# Fitting a nanobody to a helix and a strand of an MpsC domain protein

The surface this nanobody covered had two parts: a helix, acidic at one end and more hydrophobic at the other, and a strand with backbone groups available for hydrogen bonding. Both belonged to our target, the Na+-translocating membrane potential-generating system MpsC domain-containing protein.

Target sequence: MYANKTKEEQVQLENRINIYTMYSLIDRASKKMRGVTASIVEQDLTITIFFDSELTEEEKEEMECAHTEVISDLYQEFVGMYLNLSVVPNSTSIYDQKGNLGWFYLRKEY

Starting nanobody: QVQLVESGGGMVQPGGSLRLSCAASGFDFSKHAMHWVRRAPGKGPEWVSTIMRSGTRIYYADSVKGRFTISRDNAKNTLYLQMNSLKPEDTALYYCAKFWVPYGNSEPLKDYWGQGTQVTVSS

A model of the two together, with the target as the first chain:
């Protein structure tokens, strides 16, 4: 489990989480996607993805597929693995909602 | 209220087969991905398989690929797991699950699980 790992092992797992998460979003990261961040709390991983507008039913299913691909890669490391999809209009900042693993992706905002 | 009720577990010899069912109610089953998760004695939960809402996208843990088949009947609000070539390592309490993917701002994360059905594979 994460808490029982050395610092070096924790960094390696954090890098795997970043890589697997962004791999799962290849050809799924539409223009609506504002940012991707994650947090580990105890034995649980939460990935949060911010969008600037509502998702269609097809876009929601693509996010569930991405989530399942992350589960398939990491299920032995965590007890819970959650995906949080958050719609935040462009007029509202998301920068203070960074998870404890940092940003994996941030769309350039002008 | 979301309810998930698993059935179909039992005792079988190695190499045997079982078919698990999960009856779902209290939500629109046809709009959600569904999952099988198992808990072996003395171990934490292990993800087994996922099927997307239409049934066309399906995922398996490496340990069960080629032996287990997940399916769903959206008209009957029922999820299935056909388990073939069972091994002692498959002995576990099997749960069907609806992972909640929150939509919109700051909604609470929830997992929904049934009570489980016991599968025991021994000679």
């Amino acid at each position: 489990m994460y808490a029982n790992k050395t610092k070096e092992e924790q960094v390696q797992l954090e890098n795997r989480i970043n890589i697997y998460t962004m791999y799962s979003l290849i050809d799924r990261a539409s223009k609506k996607m504002r940012g991707v961040t994650a947090s580990i709390v105890e034995q649980d991983l939460t990935i949060t993805i911010f969008f600037d507008s509502e998702l269609t039913e097809e876009e929601k299913e693509e996010m569930e597929c991405a989530h399942t691909e992350v589960i398939s890669d990491l299920y032995q490391e965590f007890v819970g693995m959650y995906l949080n999809l958050s719609v935040v209009p462009n007029s509202t900042s998301i920068y203070d909602q960074k998870g404890n693993l940092g940003w994996f992706y941030l769309r350039k905002e002008y | 209220q979301v309810q998930l009720v698993e059935s179909g577990g039992g005792m079988v010899q190695p190499g045997g087969s079982l078919r698990l069912s999960c009856a779902a109610s209290g939500f629109d089953f046809s709009k959600h991905a569904m999952h099988w998760v198992r808990r072996a004695p003395g171990k934490g939960p292990e993800w087994v398989s996922t099927i997307m809402r239409s049934g066309t996208r399906i995922y398996y843990a490496d340990s069960v690929k080629g032996r287990f088949t997940i399916s769903r009947d959206n008209a009957k609000n029922t999820l299935y797991l056909q388990m073939n070539s069972l091994k002692p390592e498959d002995t576990a309490l099997y749960y069907c699950a609806k992972f909640w993917v929150p939509y919109g701002n700051s909604e609470p994360l929830k997992d929904y699980w049934g009570q489980g059905t016991q599968v025991t594979v021994s000679s």

Every structure and outcome here came from a prediction model, and none was measured in an assay. Each mutant was compared with the template, the best design up to that point. Residues were numbered sequentially along each chain, without an antibody scheme.

## M52I

We began in the binder's CDR2, where M52 lay against E64 and C65 of the target helix. Isoleucine was predicted to be harmless but no improvement, so the template stayed. I52 touched target E61 and C65, and binder S54 gained a hydrogen bond to E61. One hydrophobic side chain apparently stood in for another.

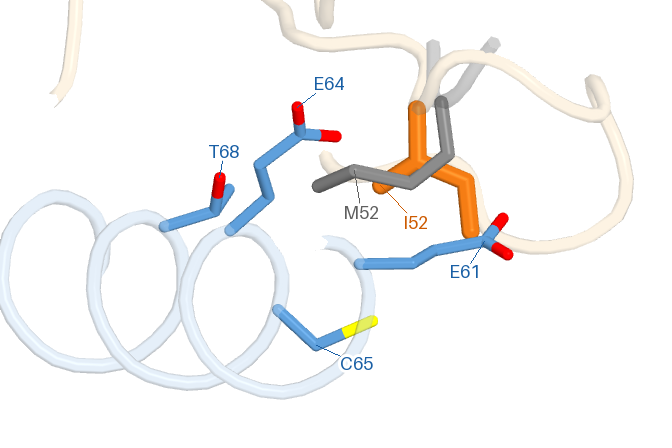
M52I beside target E61, E64, C65 and T68, with the old side chain gray, the new one orange and target residues blue. Dashes in these pictures mark polar contacts in a single prediction; the text goes by what most predictions agree on, which may be fewer bonds.

## A33Y/R53N/Y103V

In CDR1, A33 grazed target E64. In CDR2, R53 formed salt bridges with target E57 and E61, while Y103 in CDR3 met target L55, K60 and L85. This mutant was far less likely to bind, by the model. It could not be placed reliably, so no contacts showed which replacement mattered.

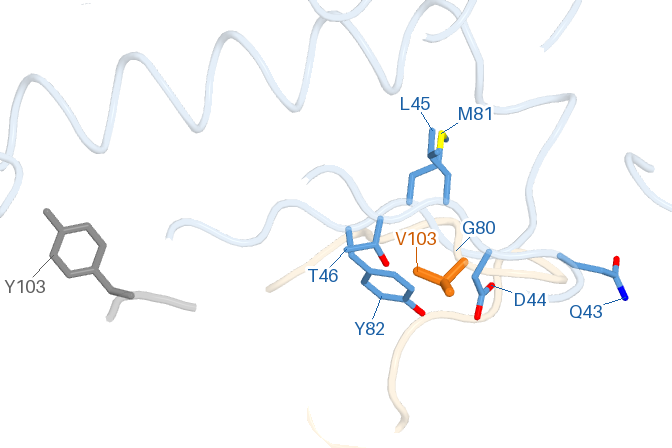
Y103V, with the mutant laid onto the template's pose, and target Q43 to T46 and G80 to Y82 drawn.

## A33K/M52F/N105T

Binder A33 and M52 both sat by target E64, and N105, in CDR3, hydrogen-bonded to target S86. The calculation disfavored the combination and found no dependable arrangement for it. Two larger side chains may have crowded the helix, though the threonine could also have been responsible.

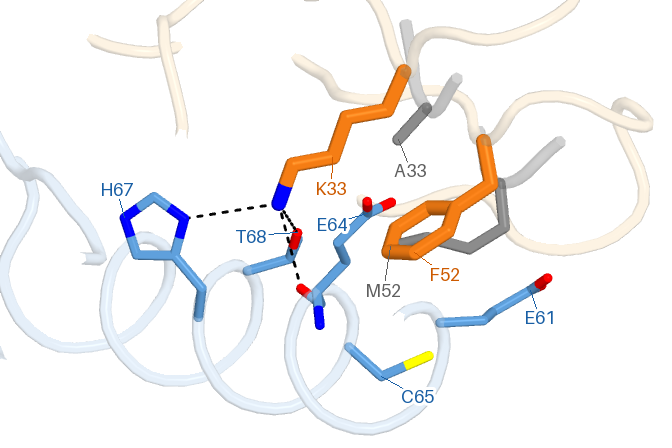
M52F and A33K with target E61, E64, C65, H67 and T68.

## L109P

Late in CDR3, L109 rested on Y82 of the target strand. With proline there, the mutant ranked about the same and was not kept. P109 still met Y82, and binder Y103 picked up target E54. The compact ring seemed sufficient to cover what leucine had covered.

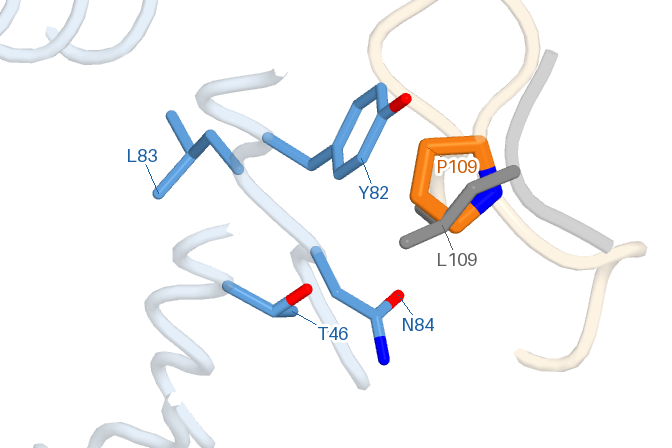
L109P with target T46, Y82, L83 and N84.

## R57S

R57 of CDR2 had mixed surroundings on the target: a salt bridge to E62, contact with C65, and the like charge of R28 nearby. The predicted effect of serine was negative. No trustworthy complex emerged, but arginine's reach or charge was presumably worth more than any relief from repulsion.

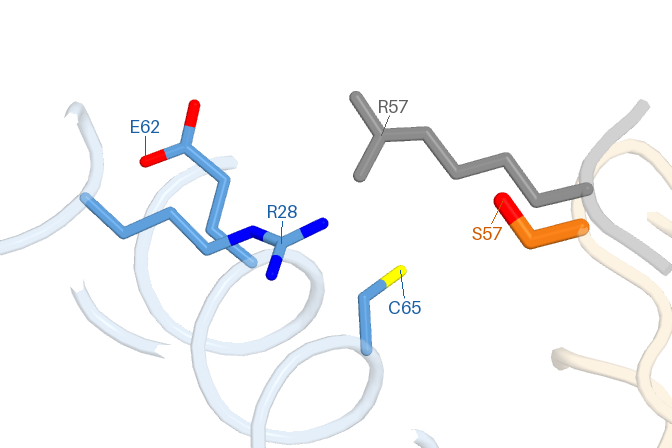
R57S with target R28, E62 and C65.

## G104S

G104 in CDR3 shared a backbone hydrogen bond with target L85. Serine made little difference to the ranking, and the template kept its glycine. The backbone bond survived, and binder N105 gained a hydrogen bond to target N84, suggesting there was room for a small side chain.

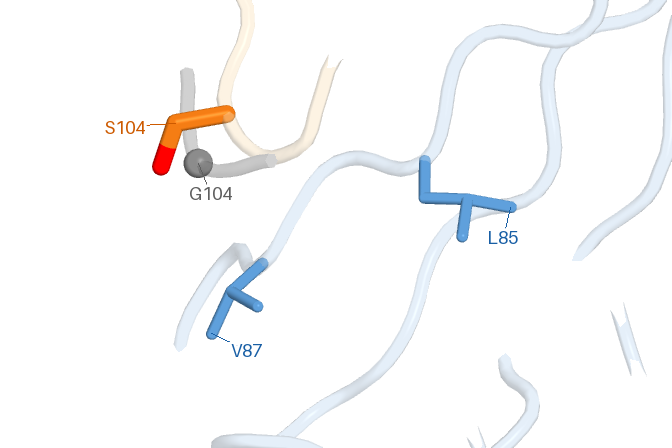
G104S with target L85 and V87.

## M52F/R53N/P102T

Binder M52 and R53 faced the acidic end of the helix, while P102 in CDR3 touched target N84 and bonded to the backbone of L85. Replacing all three ranked worse. The model settled on no clear binding position, leaving the cause open. Neither M52F nor R53N had been tested alone.

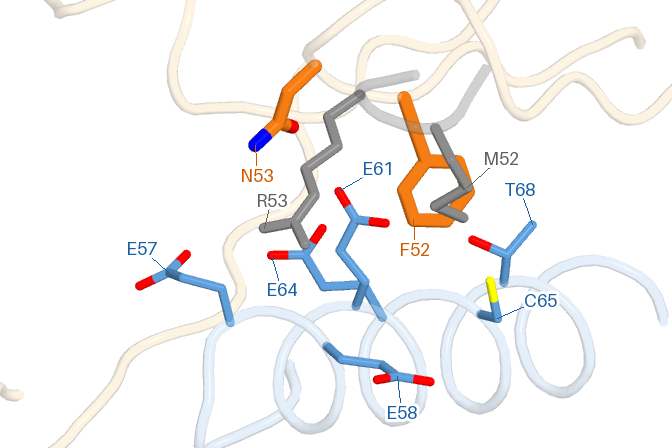
M52F and R53N with target E57, E61, E64 and C65.

## M52I/I58K/P102N

Here the isoleucine returned in place of M52, beside target E64 and C65. I58 in CDR2 had no lasting target contact, and P102 lay along target N84 and L85. The calculation strongly favored this mutant, and it became the template.

I52 touched target E61, E64 and C65, while K58 found no steady partner. N102 made backbone hydrogen bonds with both target L83 and L85, plus a hydrogen bond to N84. Elsewhere, binder K31 gained a salt bridge to target E57 and R53 engaged target E64, although V101 and Y103 lost their packing against target L85 and L55, respectively.

Proline has no backbone NH to donate, so replacing it plausibly let CDR3 pair more fully with the strand. M52I alone had been neutral, but the credit could not be divided among the three.

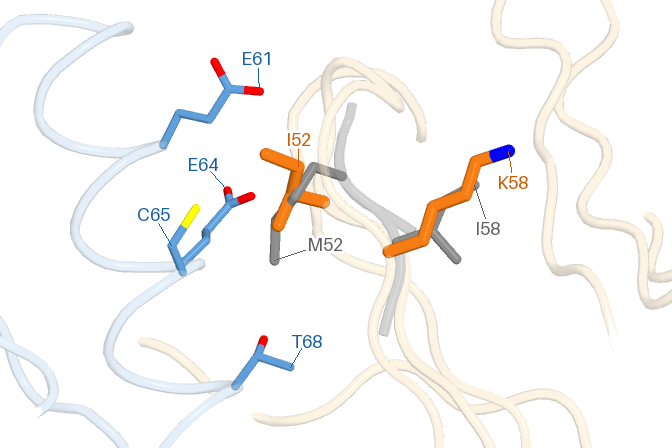
M52I and I58K with target E61, E64, C65 and T68.

## W100Y

In this template, W100 of CDR3 spread over target Y82, L83 and N84. Tyrosine was predicted to be helpful and was carried forward. Y100 stayed against Y82 and made a backbone hydrogen bond with L83, while binder I52 lost touch with target E64. The smaller ring may have let the two backbones draw closer.

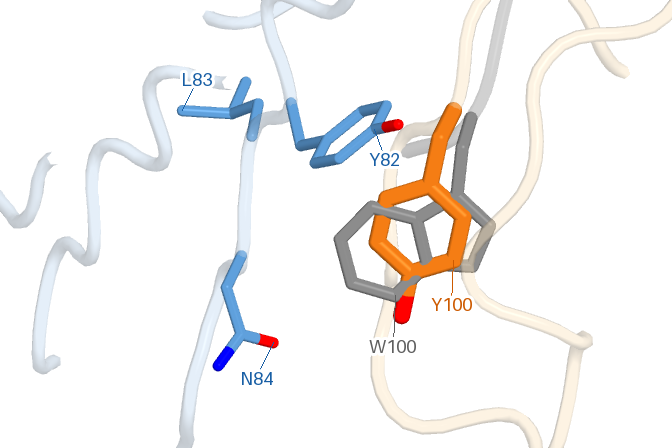
W100Y with target Y82, L83 and N84.

## G104I

Binder G104 now only brushed target L85. With isoleucine, the mutant ranked far worse. I104 made a backbone hydrogen bond with L85, but its neighbor Y103 lost a hydrogen bond to target E64. Since serine had been tolerated earlier, the likely trouble was a bulky, branched side chain distorting the loop.

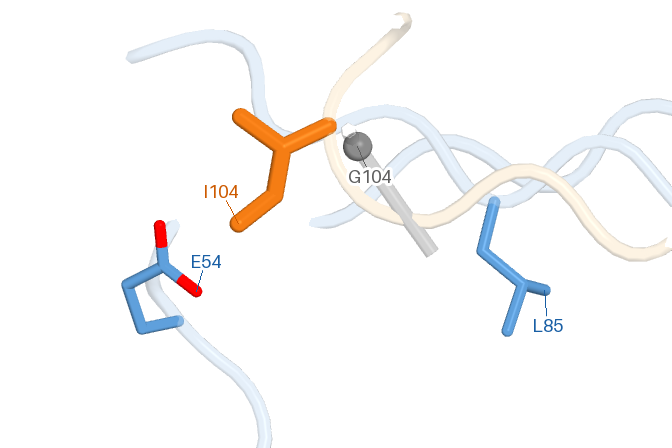
G104I with target E54 and L85.

## I52K/Y59S/D111V

In CDR2, I52 contacted target E61 and C65, and Y59 covered target C65 and T68. D111 in CDR3 leaned on target Y82. The predicted effect was strongly negative, with no reliable complex to inspect. Putting a charge in a hydrophobic position and removing an aromatic ring may have spoiled the fit to the helix, but the valine's share was unknown.

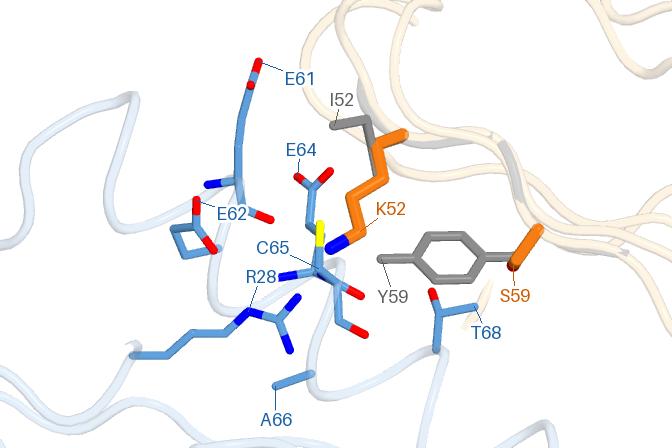
I52K and Y59S, with the mutant laid onto the template's pose, near target E61, E64, C65 and T68.

## S54T/R57I/F99P

S54 in CDR2 hydrogen-bonded to target E61, R57 paired with target E62, and F99 in CDR3 sat on target I71. This combination was heavily disfavored by the calculation. T54 kept its hydrogen bond, and I57 retained target C65 without the salt bridge. P99 left I71 and merely skimmed target H67, while binder R53 stopped packing against E61. Losing the arginine, the aromatic ring or both could have explained the drop.

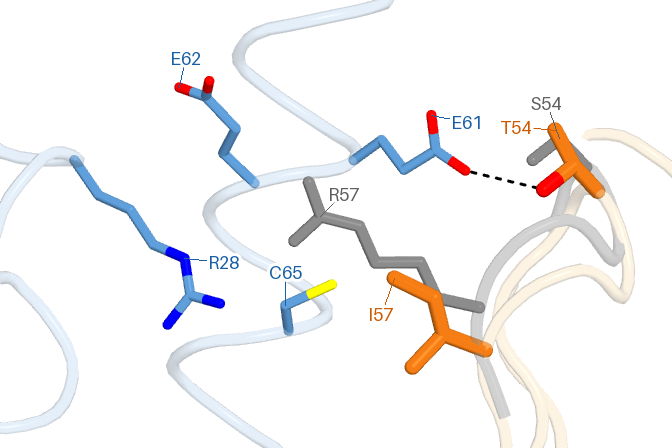
R57I and S54T with target R28, E61, E62 and C65.

## F99S/Y103I/L109Y

These replacements all fell in CDR3. F99 touched target I71, Y103 lay against target K60 and L85 while hydrogen-bonding to E64, and L109 met target Y82. By the model, the mutant was much less likely to bind. S99 had no stable contact, I103 kept only K60, and Y109 remained on Y82. The two lost rings were the natural suspects, although neither replacement was isolated.

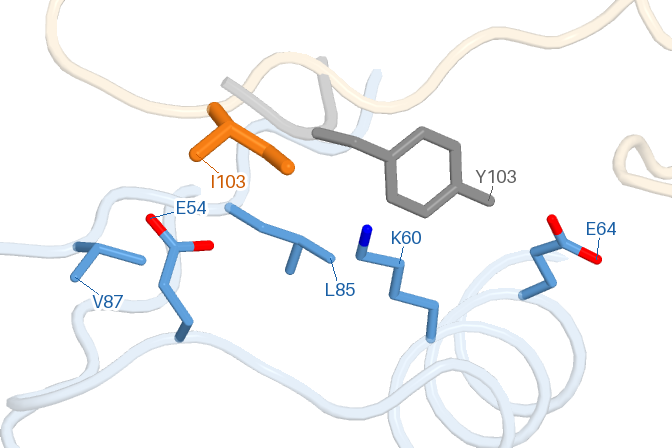
Y103I with target E54, K60, E64, L85 and V87.

## S30K

S30 in CDR1 had no persistent partner on the target. The predicted effect of lysine was neutral, and the template was unchanged. K30 found no partner either, so the added charge probably sat too far from the acidic helix to matter.

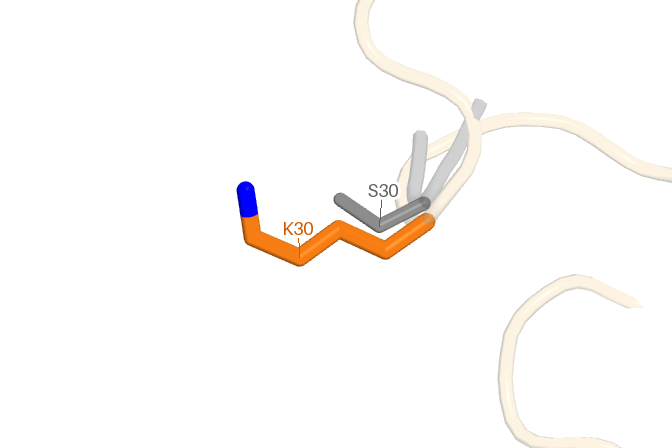
S30K, with no target residue close enough to be drawn.

## L109P on the later template

Binder L109 still rested on target Y82 when proline was tried again. This time the mutant ranked better and became the template. P109 kept Y82, binder I52 regained target E64, and binder R53 reached target K60, while N102 lost its hydrogen bond to target N84.

Those small shifts did not clearly explain the gain. Proline restricts the backbone, and perhaps that paid off only after the replacements at binder positions 100 and 102 had altered the loop.

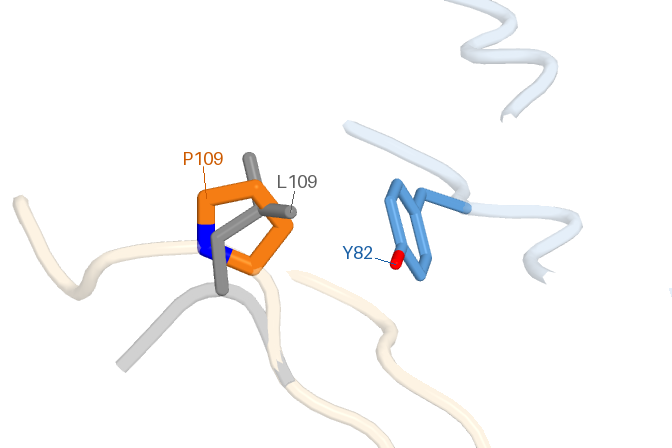
L109P with target Y82.

## R53P

By now binder R53 formed salt bridges with target E57 and E64, touched K60 and E61, and made a backbone hydrogen bond to E64. Proline was predicted to be harmless, though it was not adopted. P53 lay against E61 and E64. Binder S54 gained a backbone hydrogen bond to E61, and binder Y103 bonded to the backbone of K60. These may have compensated, or the salt bridges may have contributed little, as often happens at exposed sites.

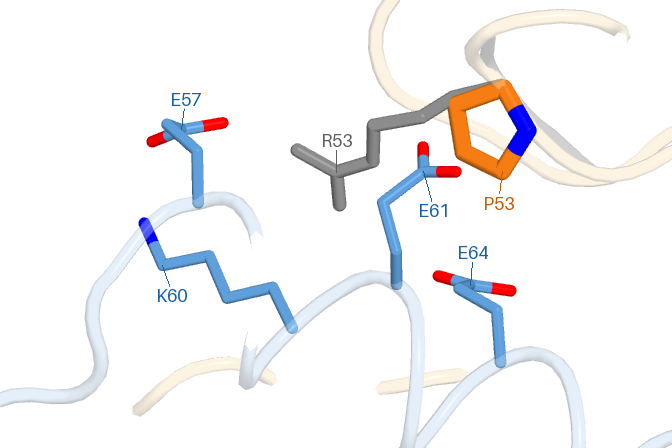
R53P with target E57, K60, E61 and E64.

## I52L/N102M/G104Y

Binder I52 nestled among target E61, E64 and C65. N102 paired with the backbone of target L83 and L85, and G104 with that of L85. Together the replacements were predicted to be very harmful.

The nanobody shifted. L52 moved to target T68, and M102 touched L83 and L85 without the backbone bonds. Y104 reached target E54, L55, K60, L85 and V87, while binder K31 lost its salt bridge to target E57. The tyrosine's broad contacts apparently could not make up for the lost strand pairing and displaced CDR2.

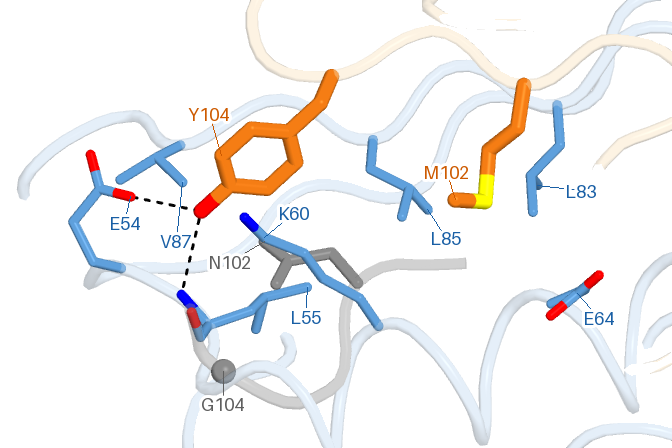
N102M and G104Y, with the old binder laid onto the new pose, near target E54, L55, K60, L83 and L85.

## A33K/F99W/V101P

Binder A33 sat against target E64, F99 against target I71, and V101 of CDR3 against target L83 and L85. The mutant ranked far worse.

Again the nanobody moved. K33 formed a salt bridge with E64 and hydrogen bonds to target H67 and T68, and W99 touched target I71 and Y82. But P101 scarcely reached the target, and binder I52 and R53 each lost contacts on the helix. Larger side chains may have pushed the binder off its seat, or proline may have disturbed the segment lying along the strand.

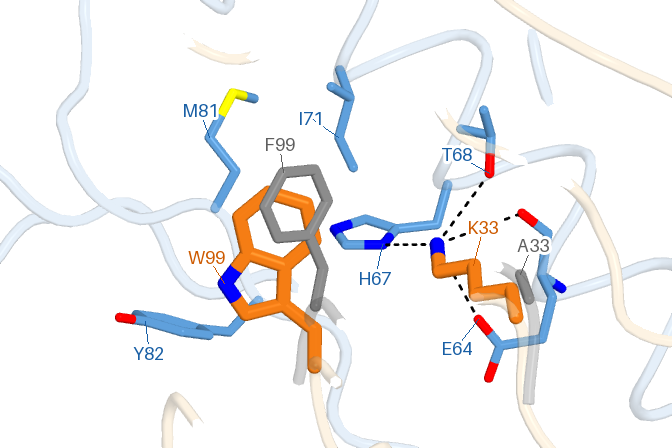
A33K and F99W with target E64, H67, T68, I71 and Y82.

## M52I/I58K/W100Y/P102N/L109P

The best design carried these five replacements. By the model, it was far more likely to bind than the starting nanobody, and its interface was predicted with confidence.

Final sequence: QVQLVESGGGMVQPGGSLRLSCAASGFDFSKHAMHWVRRAPGKGPEWVSTIIRSGTRKYYADSVKGRFTISRDNAKNTLYLQMNSLKPEDTALYYCAKFYVNYGNSEPPKDYWGQGTQVTVSS

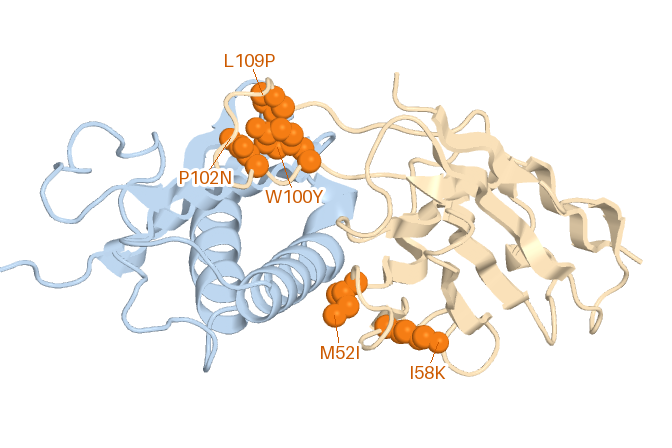
The whole final complex, with the target pale blue, the binder pale orange and side chains that differ from the start as orange spheres.

So what did this target want? Along its strand, the predictions favored backbone pairing from binder Y100, N102 and G104 to target L83 and L85. That went with tyrosine over tryptophan at 100, hydrophobic V101, a backbone NH at 102 and a small residue at 104. In that setting, proline at 109 was favored against target Y82.

Along the helix, the favored designs held aromatic rings: framework W47 on target I71, S72 and Y75, F99 on target I71, Y59 on target C65 and T68, and Y103 between target K60 and L85. They also kept a small residue at binder position 33, a medium hydrophobic one at 52 and arginine at 57. The positive charge at 53 appeared dispensable.

The predictions argued against trimming binder R57 to serine or putting bulk at 104. Less certainly, because those replacements came in groups, they also argued against enlarging position 33, placing a ring or a charge at 52, and stripping the rings from 59, 99 or 103.